# Side-chain substitutions at an antibody interface with KhpA

KhpA is a bacterial RNA-binding protein. The site considered here lies mainly on its β-strands, where hydrophobic, polar and charged side chains sit close together.

Target sequence: MKSLVEHIAKALVDEPDEVLVTEQQEGDTLSITLYVHPSDVGKVIGKQGRTAKAMRSLVYAAAVPEHKRVRLDIVD

Starting antibody Fv: VH: QVQLQESGPGLVKPSQTLSLTCSFSGFSLDDDGVGVGWIRQPSGKGLEWLAHIDDFGDKSYNPSLKSRLTISKDTSKNQVSLKITSVTAADTAVYFCARLIRNRKYFDSWGQGTLVTVSS VL: DIQMTQSTSSLSASVGDRVTITCRASQSIGLLLNWYQQKPGKAVKLLIYWANRLQSGVPSRFSGSGSGTDYTLTISSLQQEDFATYFCQQPYNLPYTFGQGTKLEIK

The two are predicted to dock like this:
């Protein structure tokens, strides 16, 4: 999950070296958190959150074969 | 306004169970992206994270104490509870509860703390 | 577990001074570092998150910097109300861990 989110975020942003993705197991949930440079937050959220929604859908779909509950948080 | 307040027994004998309650207002654990955590501070020492519970009910424990800790929430009462079993003098501390902002991974509002002393 | 070290436990300064408080992590934490202020009898206050982002309502004289393992909190012109104990904290991995604190005292 971490590598997928990191790859997508680096492709969307102007400061790819500032992209950080963490994974933390919080109870039964794998919590994935995406940090980007503040000037790039809009690029990963997208208009009306459409880009963030697409990223969440991809992460959720990738989690299905592993039978894991996942959550993607984008830091604003 | 977000406010949190700890309540606890003040004095607990060794080997007993310490029970703490965090009562809060200005937010709910039904709100998206929040949690409540417990942090303690022994006298003259630093801060130690103990546990937190989030709006999904997911629980995280400090592994150094995890077999002794139980965190739970009562969302309807705006309360989070922590139990620590088999206490010793090393558990003497000021205990804080604080609101966790899950996506930012920080504690943005803290209670004033409650002193718990473990003594014969 | 990630150890957070604040090598200076106490620091004396005067009002108007520029003050720097340091924090070192036992491994890289990727800018995931928070700074808190504690005063006796007061609730702990979040100042800085993710190394350099200022929390709402915190005076602009507070700033943070650093990367990798080495981080600093800077107060550009010390005020009377800034005498307190300052803790760094990493949220990179569980368990979340704090530095031991740096007490800032009046010289």
């Amino acid at each position: 999950m971490k590598s997928l989110v990191e790859h997508i975020a680096k492709a969307l942003v102007d400061e790819p070296d500032e992209v950080l993705v963490t994974e933390q197991q919080e109870g039964d949930t794998l919590s994935i958190t995406l940090y980007v440079h503040p000037s790039d937050v809009g690029k990963v959220i997208g208009k009306q959150g459409r880009t963030a929604k697409a990223m969440r859908s991809l992460v959720y779909a990738a989690a299905v074969p592993e039978h894991k509950r996942v959550r993607l948080d984008i830091v604003d | 306004q977000v406010q949190l307040q700890e309540s606890g027994p003040g004095l607990v004998k060794p080997s007993q169970t310490l029970s703490l309650t965090c009562s809060f207002s200005g937010f709910s654990l039904d709100d998206d992206g929040v949690g409540v955590g417990w942090i303690r501070q022994p006298s003259g020492k630093g801060l130690e994270w103990l546990a937190h519970i989030d709006d999904f009910g997911d629980k995280s424990y400090n592994p150094s104490l995890k077999s002794r800790l139980t965190i739970s929430k009562d969302t309807s009462k705006n309360q989070v509870s922590l139990k620590i079993t088999s206490v010793t003098a090393a558990d003497t501390a000021v205990y804080f509860c604080a609101r966790l902002i899950r996506n930012r991974k920080y504690f943005d509002s803290w209670g004033q703390g409650t002193l718990v002393t473990v003594s014969s | 577990d990630i150890q957070m070290t604040q090598s200076t436990s106490s620091l004396s300064a005067s009002v108007g001074d520029r003050v720097t408080i340091t924090c070192r992590a036992s491994q890289s934490i990727g800018l995931l570092l928070n700074w808190y202020q504690q005063k006796p009898g007061k609730a702990v206050k979040l100042l800085i998150y993710w190394a350099n982002r200022l929390q709402s309502g915190v005076p602009s004289r507070f700033s943070g910097s650093g990367s990798g393992t080495d981080y600093t909190l800077t107060i550009s012109s010390l005020q009377q109300e800034d005498f307190a104990t300052y803790f760094c904290q990493q949220p990179y991995n569980l368990p979340y861990t704090f530095g031991q604190g740096t007490k800032l005292e009046i010289k």

The site includes hydrophobic L20, Y35 and V75, polar T22, Q24, T29 and T33, acidic E26, D73 and D76, and basic R69 and R71. Antibody residues are labelled heavy or light, and numbering is sequential along each chain. All structures and binding effects described here are computed predictions rather than experimental measurements. Each variant is compared with the parent sequence, the best design up to that point.

## 1. Heavy position 102

Mutating R to Y at heavy position 102 gives a variant predicted to bind worse. In CDR-H3, this arginine forms a salt bridge with target D73 and rests against target R71 despite their like charges. The tyrosine variant cannot be placed reliably, but losing the charge that pairs with D73 is a plausible cost.

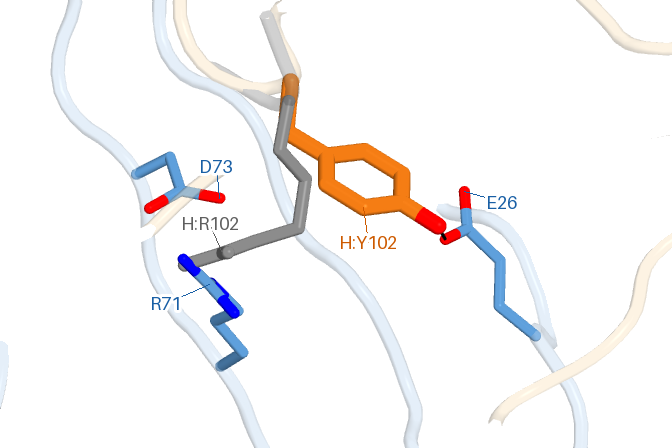
R to Y at heavy position 102, with the old side chain gray, the new one orange, and target E26, R71 and D73 blue. The close-ups each come from a single predicted structure, whose polar contacts are dashed; the discussion ignores those that don't recur across predictions.

## 2. Heavy position 104

With R to G at heavy position 104, the antibody is predicted to bind worse. This CDR-H3 arginine pairs with target D76. Glycine removes the charge and may also loosen the loop, although no dependable model of the complex is available to separate these effects.

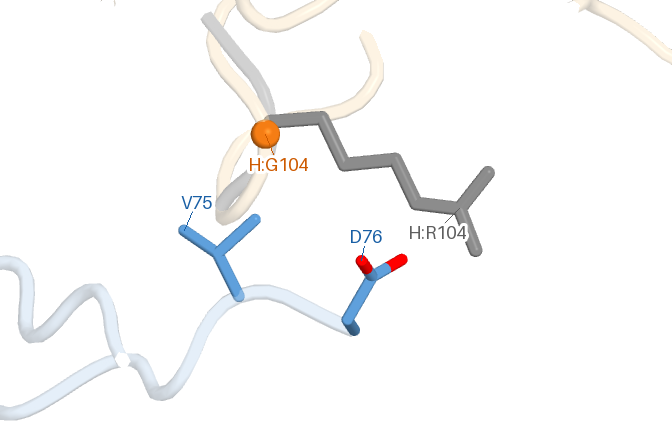
R to G at heavy position 104, beside target V75 and D76.

## 3. Heavy position 105

The variant carrying K to Y at heavy position 105 is predicted to bind worse. The CDR-H3 lysine lies against target Q24 and T33 and forms a salt bridge with target E26. Tyrosine's contacts are unresolved; its large, neutral ring may fit this polar patch poorly.

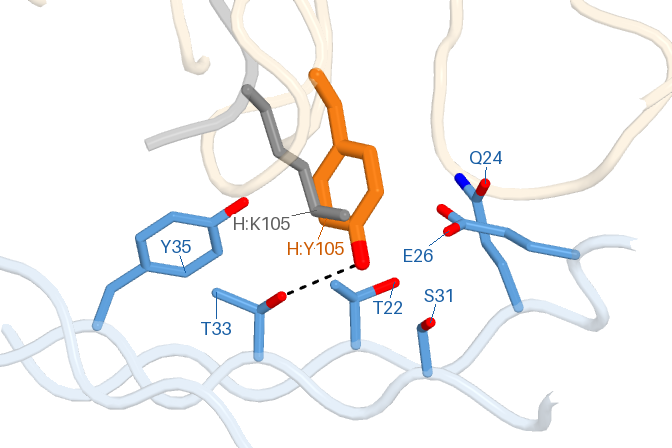
K to Y at heavy position 105, near target Q24, E26 and T33.

## 4. Heavy positions 54 and 59

Combining D to E at heavy position 54 with K to H at heavy position 59 yields a variant predicted to bind worse. Both lie in CDR-H2, where heavy D54 pairs with target R71 close to the like-charged target E26, and heavy K59 only grazes target E26 and G27. A longer acid might upset this balance, but the binding geometry is uncertain and neither mutation can be blamed individually.

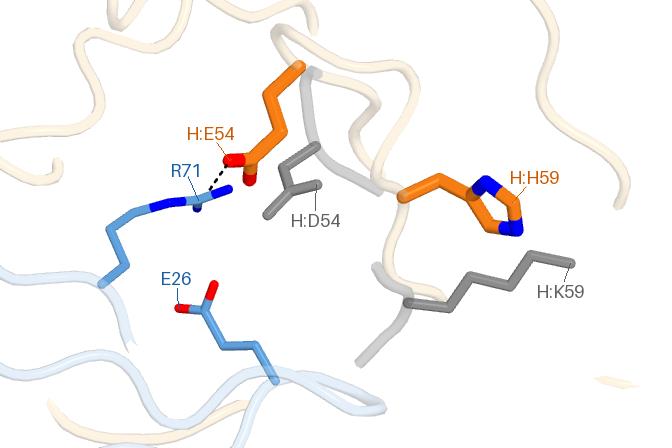
D to E at heavy position 54 and K to H at heavy position 59, with target E26 and R71.

## 5. Heavy position 102

After mutation of R to W at heavy position 102, the Fv is predicted to bind worse and cannot be positioned with confidence. Like tyrosine, tryptophan cannot reproduce the salt bridge to target D73. Together, the two variants suggest that aromatic bulk is a poor substitute for positive charge here.

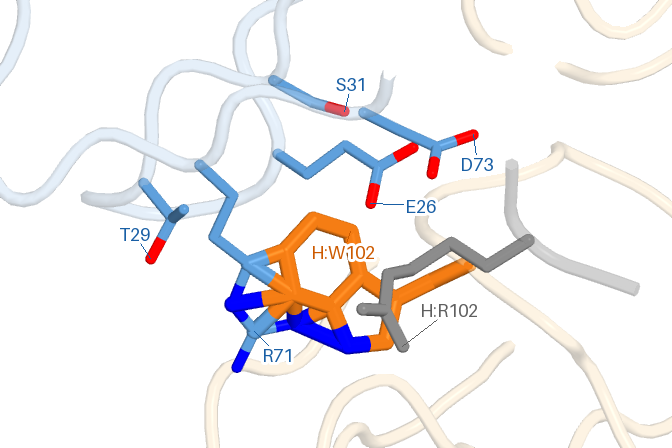
R to W at heavy position 102, near target E26, R71 and D73.

## 6. Heavy position 105 and light position 92

A variant with K to T at heavy position 105 and Y to H at light position 92 is predicted to bind worse. Light Y92, in CDR-L3, rests on target T22 and hydrogen-bonds through its backbone to target Q24. Threonine may be too short to reach the polar residues that heavy K105 contacts, but the new arrangement is unresolved and either mutation could be responsible.

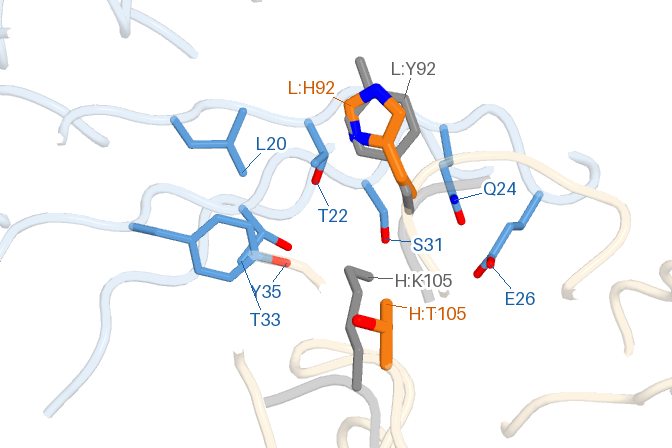
K to T at heavy position 105 and Y to H at light position 92, with target T22, Q24, E26 and T33.

## 7. Light position 94

Changing L to Y at light position 94 produces an antibody predicted to bind worse. The CDR-L3 leucine makes only glancing contact with target Q24, Q25 and E26. A larger ring may be hard to accommodate, though no reliable structure supports that explanation.

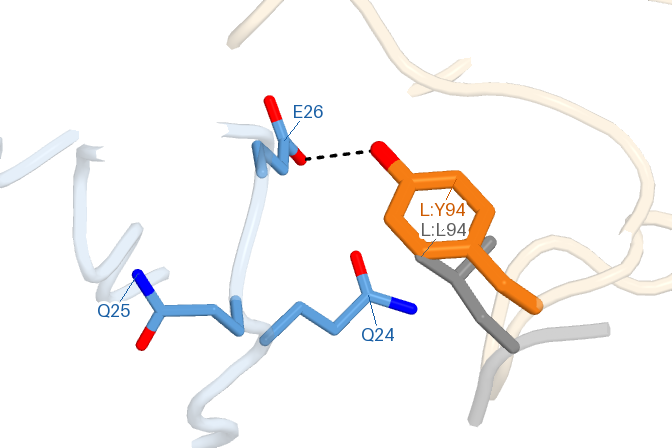
L to Y at light position 94, beside target Q24, Q25 and E26.

## 8. Heavy positions 59 and 103

With K to H at heavy position 59 and N to H at heavy position 103, the variant is predicted to bind worse. Heavy K59 is peripheral, whereas heavy N103 in CDR-H3 sits against target D73. The histidines' contacts are unknown. Both variants containing heavy H59 fare poorly, but each carries a second mutation, so the cause remains open.

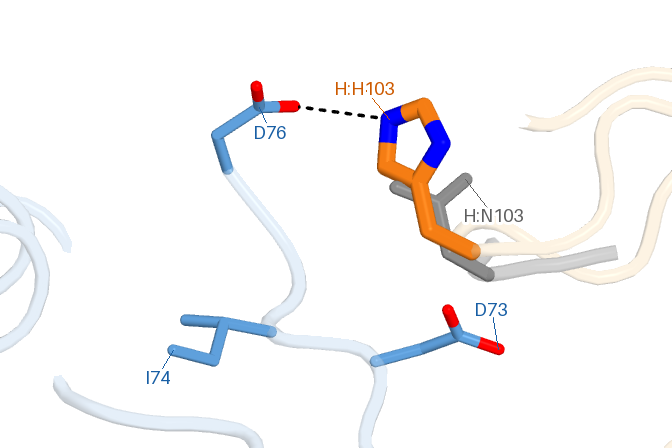
N to H at heavy position 103, with target D73, I74 and D76.

## 9. Light position 96

The Fv with Y to T at light position 96 is predicted to bind about as well as the parent sequence. The CDR-L3 tyrosine merely brushes target Q24 and E26, and threonine makes no persistent contact, so little appears to be lost. The mutation is not retained.

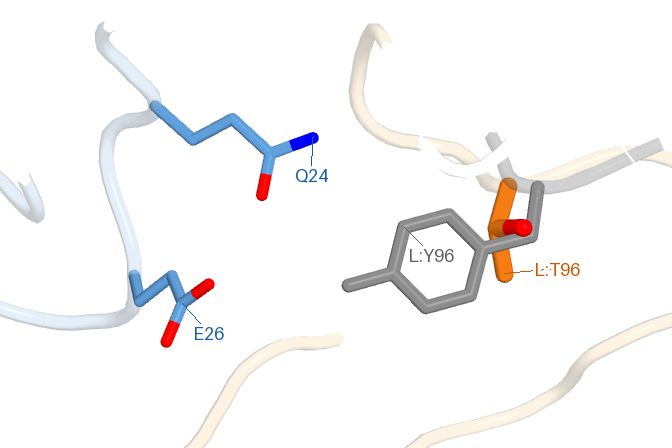
Y to T at light position 96, near target Q24 and E26.

## 10. Light positions 30 and 32

Pairing G to A at light position 30 with L to K at light position 32 gives a variant predicted to bind worse. In CDR-L1, G30 scarcely reaches target L20, while L32 packs against target L20 and Y35. A charge on this hydrophobic patch is probably unfavorable, although the complex is not confidently modelled and alanine may contribute.

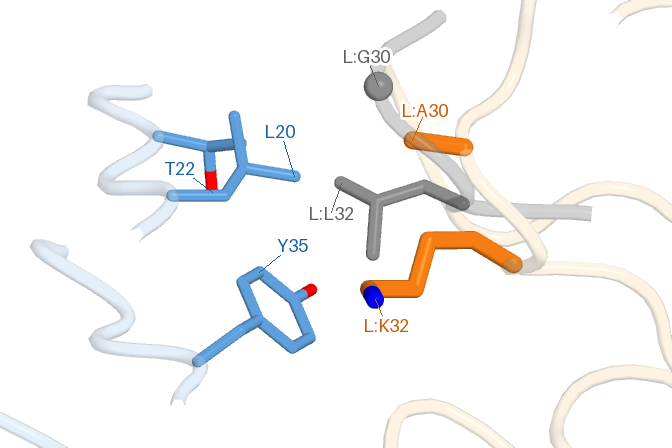
G to A at light position 30 and L to K at light position 32, with target L20, T22 and Y35.

## 11. Heavy position 105 and light position 92

With K to H at heavy position 105 and Y to L at light position 92, predicted binding is essentially unchanged. Histidine trades lysine's packing and its salt bridge to target E26 for hydrogen bonds to target T22 and T33. Leucine keeps the backbone bond to target Q24 but gives up the packing against T22.

Elsewhere, heavy R104 gains contact with target V75, light W50 meets target L20, and light L32 exchanges target Y35 for T22. These changes appear to offset one another, suggesting that the E26 salt bridge is replaceable. The starting design remains the parent sequence.

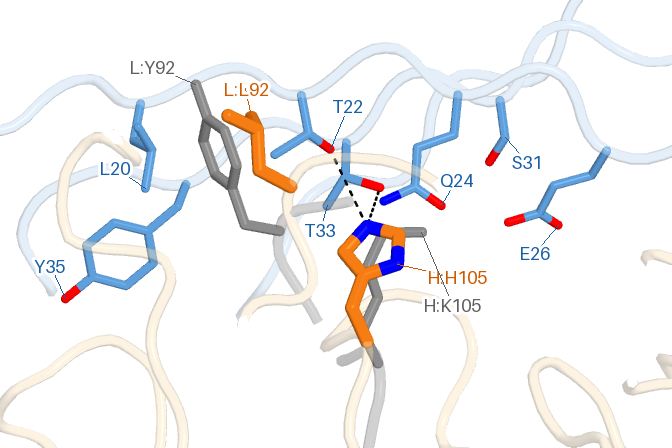
K to H at heavy position 105 and Y to L at light position 92, with target T22, Q24, E26 and T33.

## 12. Heavy positions 59 and 103

The variant combining K to R at heavy position 59 and N to T at heavy position 103 is predicted to bind better. Where lysine made marginal contact, heavy R59 forms a backbone-to-backbone hydrogen bond with target G27. Heavy T103 preserves the contact with target D73, while heavy K105 stops packing against target Q24. The new bond may reflect a better-seated CDR-H2, but neither mutation is tested alone. Both enter the parent sequence.

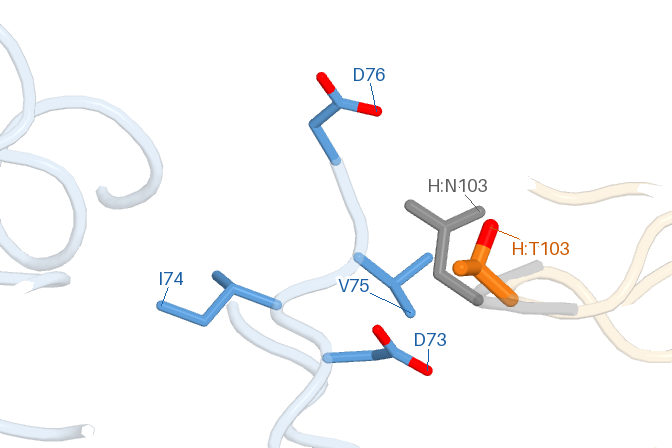
N to T at heavy position 103, with target D73, I74, V75 and D76.

## 13. Heavy positions 56 and 60

With F to Y at heavy position 56 and S to R at heavy position 60, the antibody is predicted to bind much worse. In CDR-H2, F56 lies against target R71, and S60 skims target E26 and G27. The added hydroxyl or the far larger arginine could disturb the loop's fit, but no trustworthy structure distinguishes these possibilities.

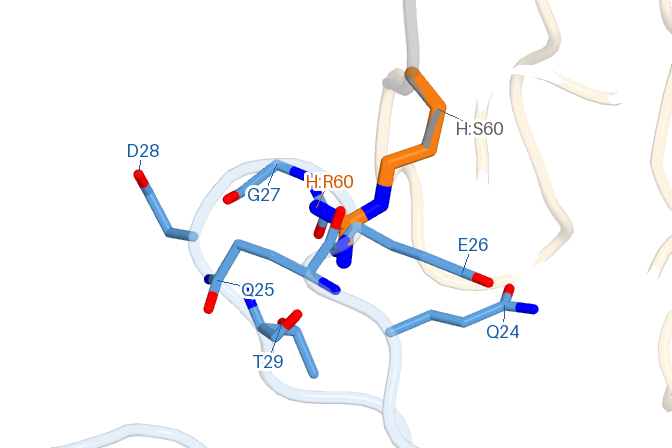
S to R at heavy position 60, superimposed on the earlier design's pose near target E26, G27 and D28.

## 14. Light position 32

Mutating L to I at light position 32 yields a variant predicted to bind much worse. Leucine contacts target L20 and Y35; isoleucine's placement is uncertain. Because isoleucine is similarly hydrophobic but branches nearer the backbone, the result suggests that side-chain shape matters here.

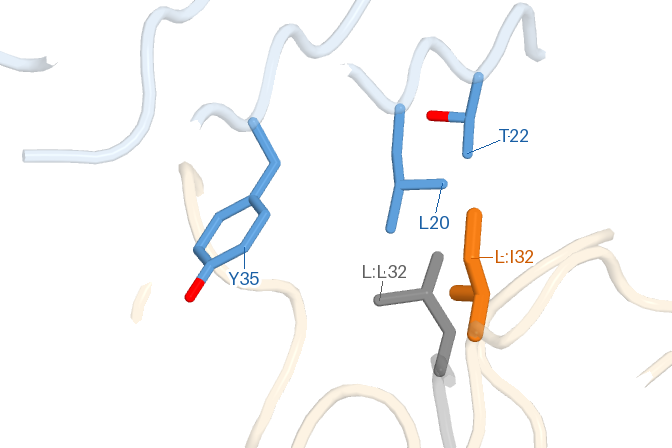
L to I at light position 32, beside target L20, T22 and Y35.

## 15. Light position 31

The antibody carrying L to F at light position 31 is predicted to bind much better. This CDR-L1 leucine has no stable target contact, whereas phenylalanine packs against target L20 and Y35. The ring probably extends the hydrophobic surface already buried by light L32. The mutation is carried forward.

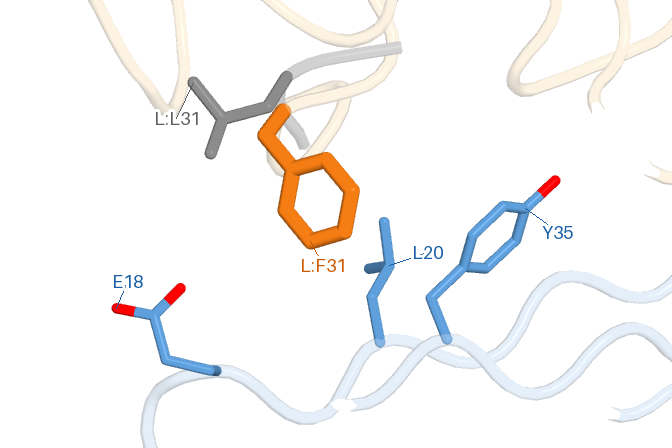
L to F at light position 31, with target E18, L20 and Y35.

## 16. Heavy position 60 and light position 50

A variant with S to H at heavy position 60 and W to R at light position 50 is predicted to bind much worse. Heavy S60 lightly contacts target Q25, E26 and G27, while light W50 in CDR-L2 covers target Y35, V75 and D76. Losing that broad aromatic surface may be costly, as may enlarging the serine. The new contacts are unresolved, and the two effects cannot be separated.

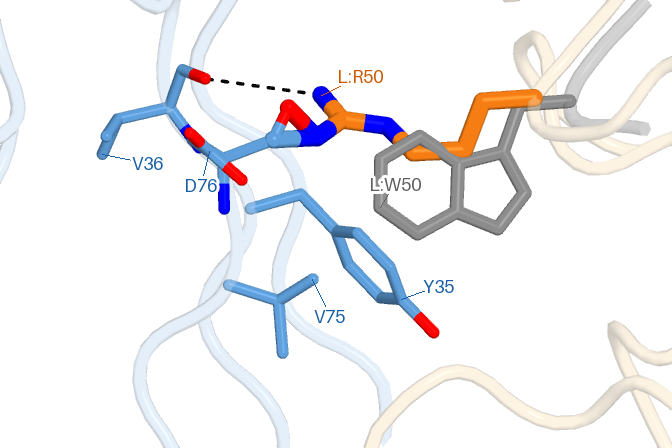
W to R at light position 50, near target Y35, V75 and D76.

## 17. Light position 91

With P to G at light position 91, the Fv is predicted to bind better. This CDR-L3 position keeps its backbone hydrogen bond to target Q24. Light Y96 now packs against and hydrogen-bonds to Q24 too, and heavy T103 reaches target V75, although heavy K105 loses its packing against target T33. Glycine's flexibility plausibly lets the loop settle around Q24. The mutation is retained.

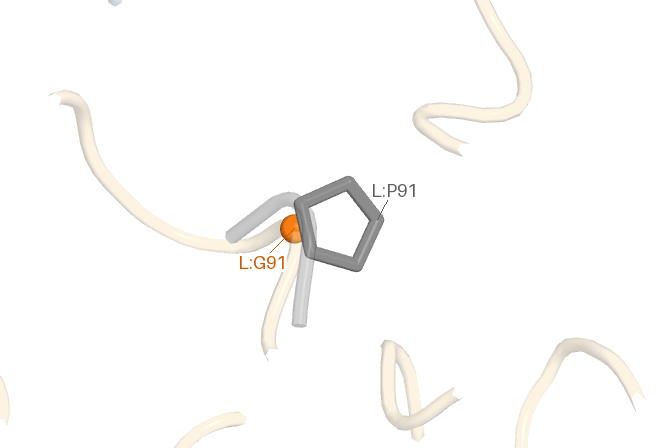
P to G at light position 91.

## The resulting design and the target's preferences

Variant 17 is the best overall and is predicted to bind much better than the starting design. It carries heavy R59 and T103 together with light F31 and G91.

Final sequence: VH: QVQLQESGPGLVKPSQTLSLTCSFSGFSLDDDGVGVGWIRQPSGKGLEWLAHIDDFGDRSYNPSLKSRLTISKDTSKNQVSLKITSVTAADTAVYFCARLIRTRKYFDSWGQGTLVTVSS VL: DIQMTQSTSSLSASVGDRVTITCRASQSIGFLLNWYQQKPGKAVKLLIYWANRLQSGVPSRFSGSGSGTDYTLTISSLQQEDFATYFCQQGYNLPYTFGQGTKLEIK

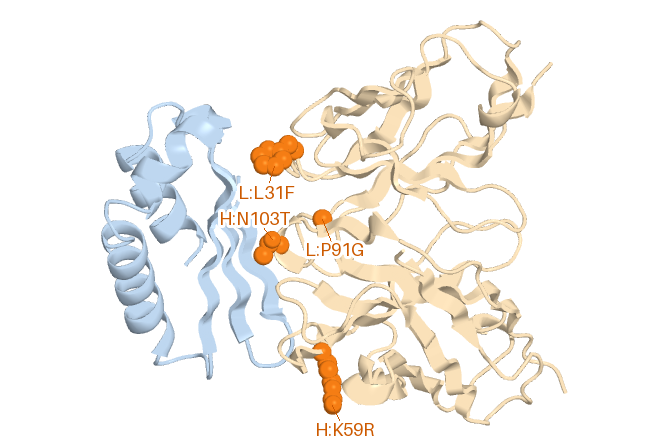
The final complex, with the target pale blue, the antibody pale orange and side chains that differ from the start as orange spheres.

The predictions favor hydrophobic coverage of target L20, Y35 and V75, supplied by aromatic rings at light positions 31 and 50 and leucine at light position 32. Around target Q24, they favor flexible light G91, with hydrogen bonds from the backbones of light G91 and Y92 and from light Y96 and heavy K105.

The heavy chain supplies complementary charge: its D58 pairs with target R69 and R71, and its R102 with target D73. Heavy F56 rests on target R71, heavy R59 bonds to the backbone of target G27, and compact heavy T103 fits against target D73 and V75.

The predictions argue against large aromatics at heavy positions 102 and 105, glycine at heavy position 104, tyrosine at light position 94 and isoleucine at light position 32. Bulky residues at heavy position 60 and positive charges facing the hydrophobic patch also appear best avoided, although that evidence comes only from paired mutations.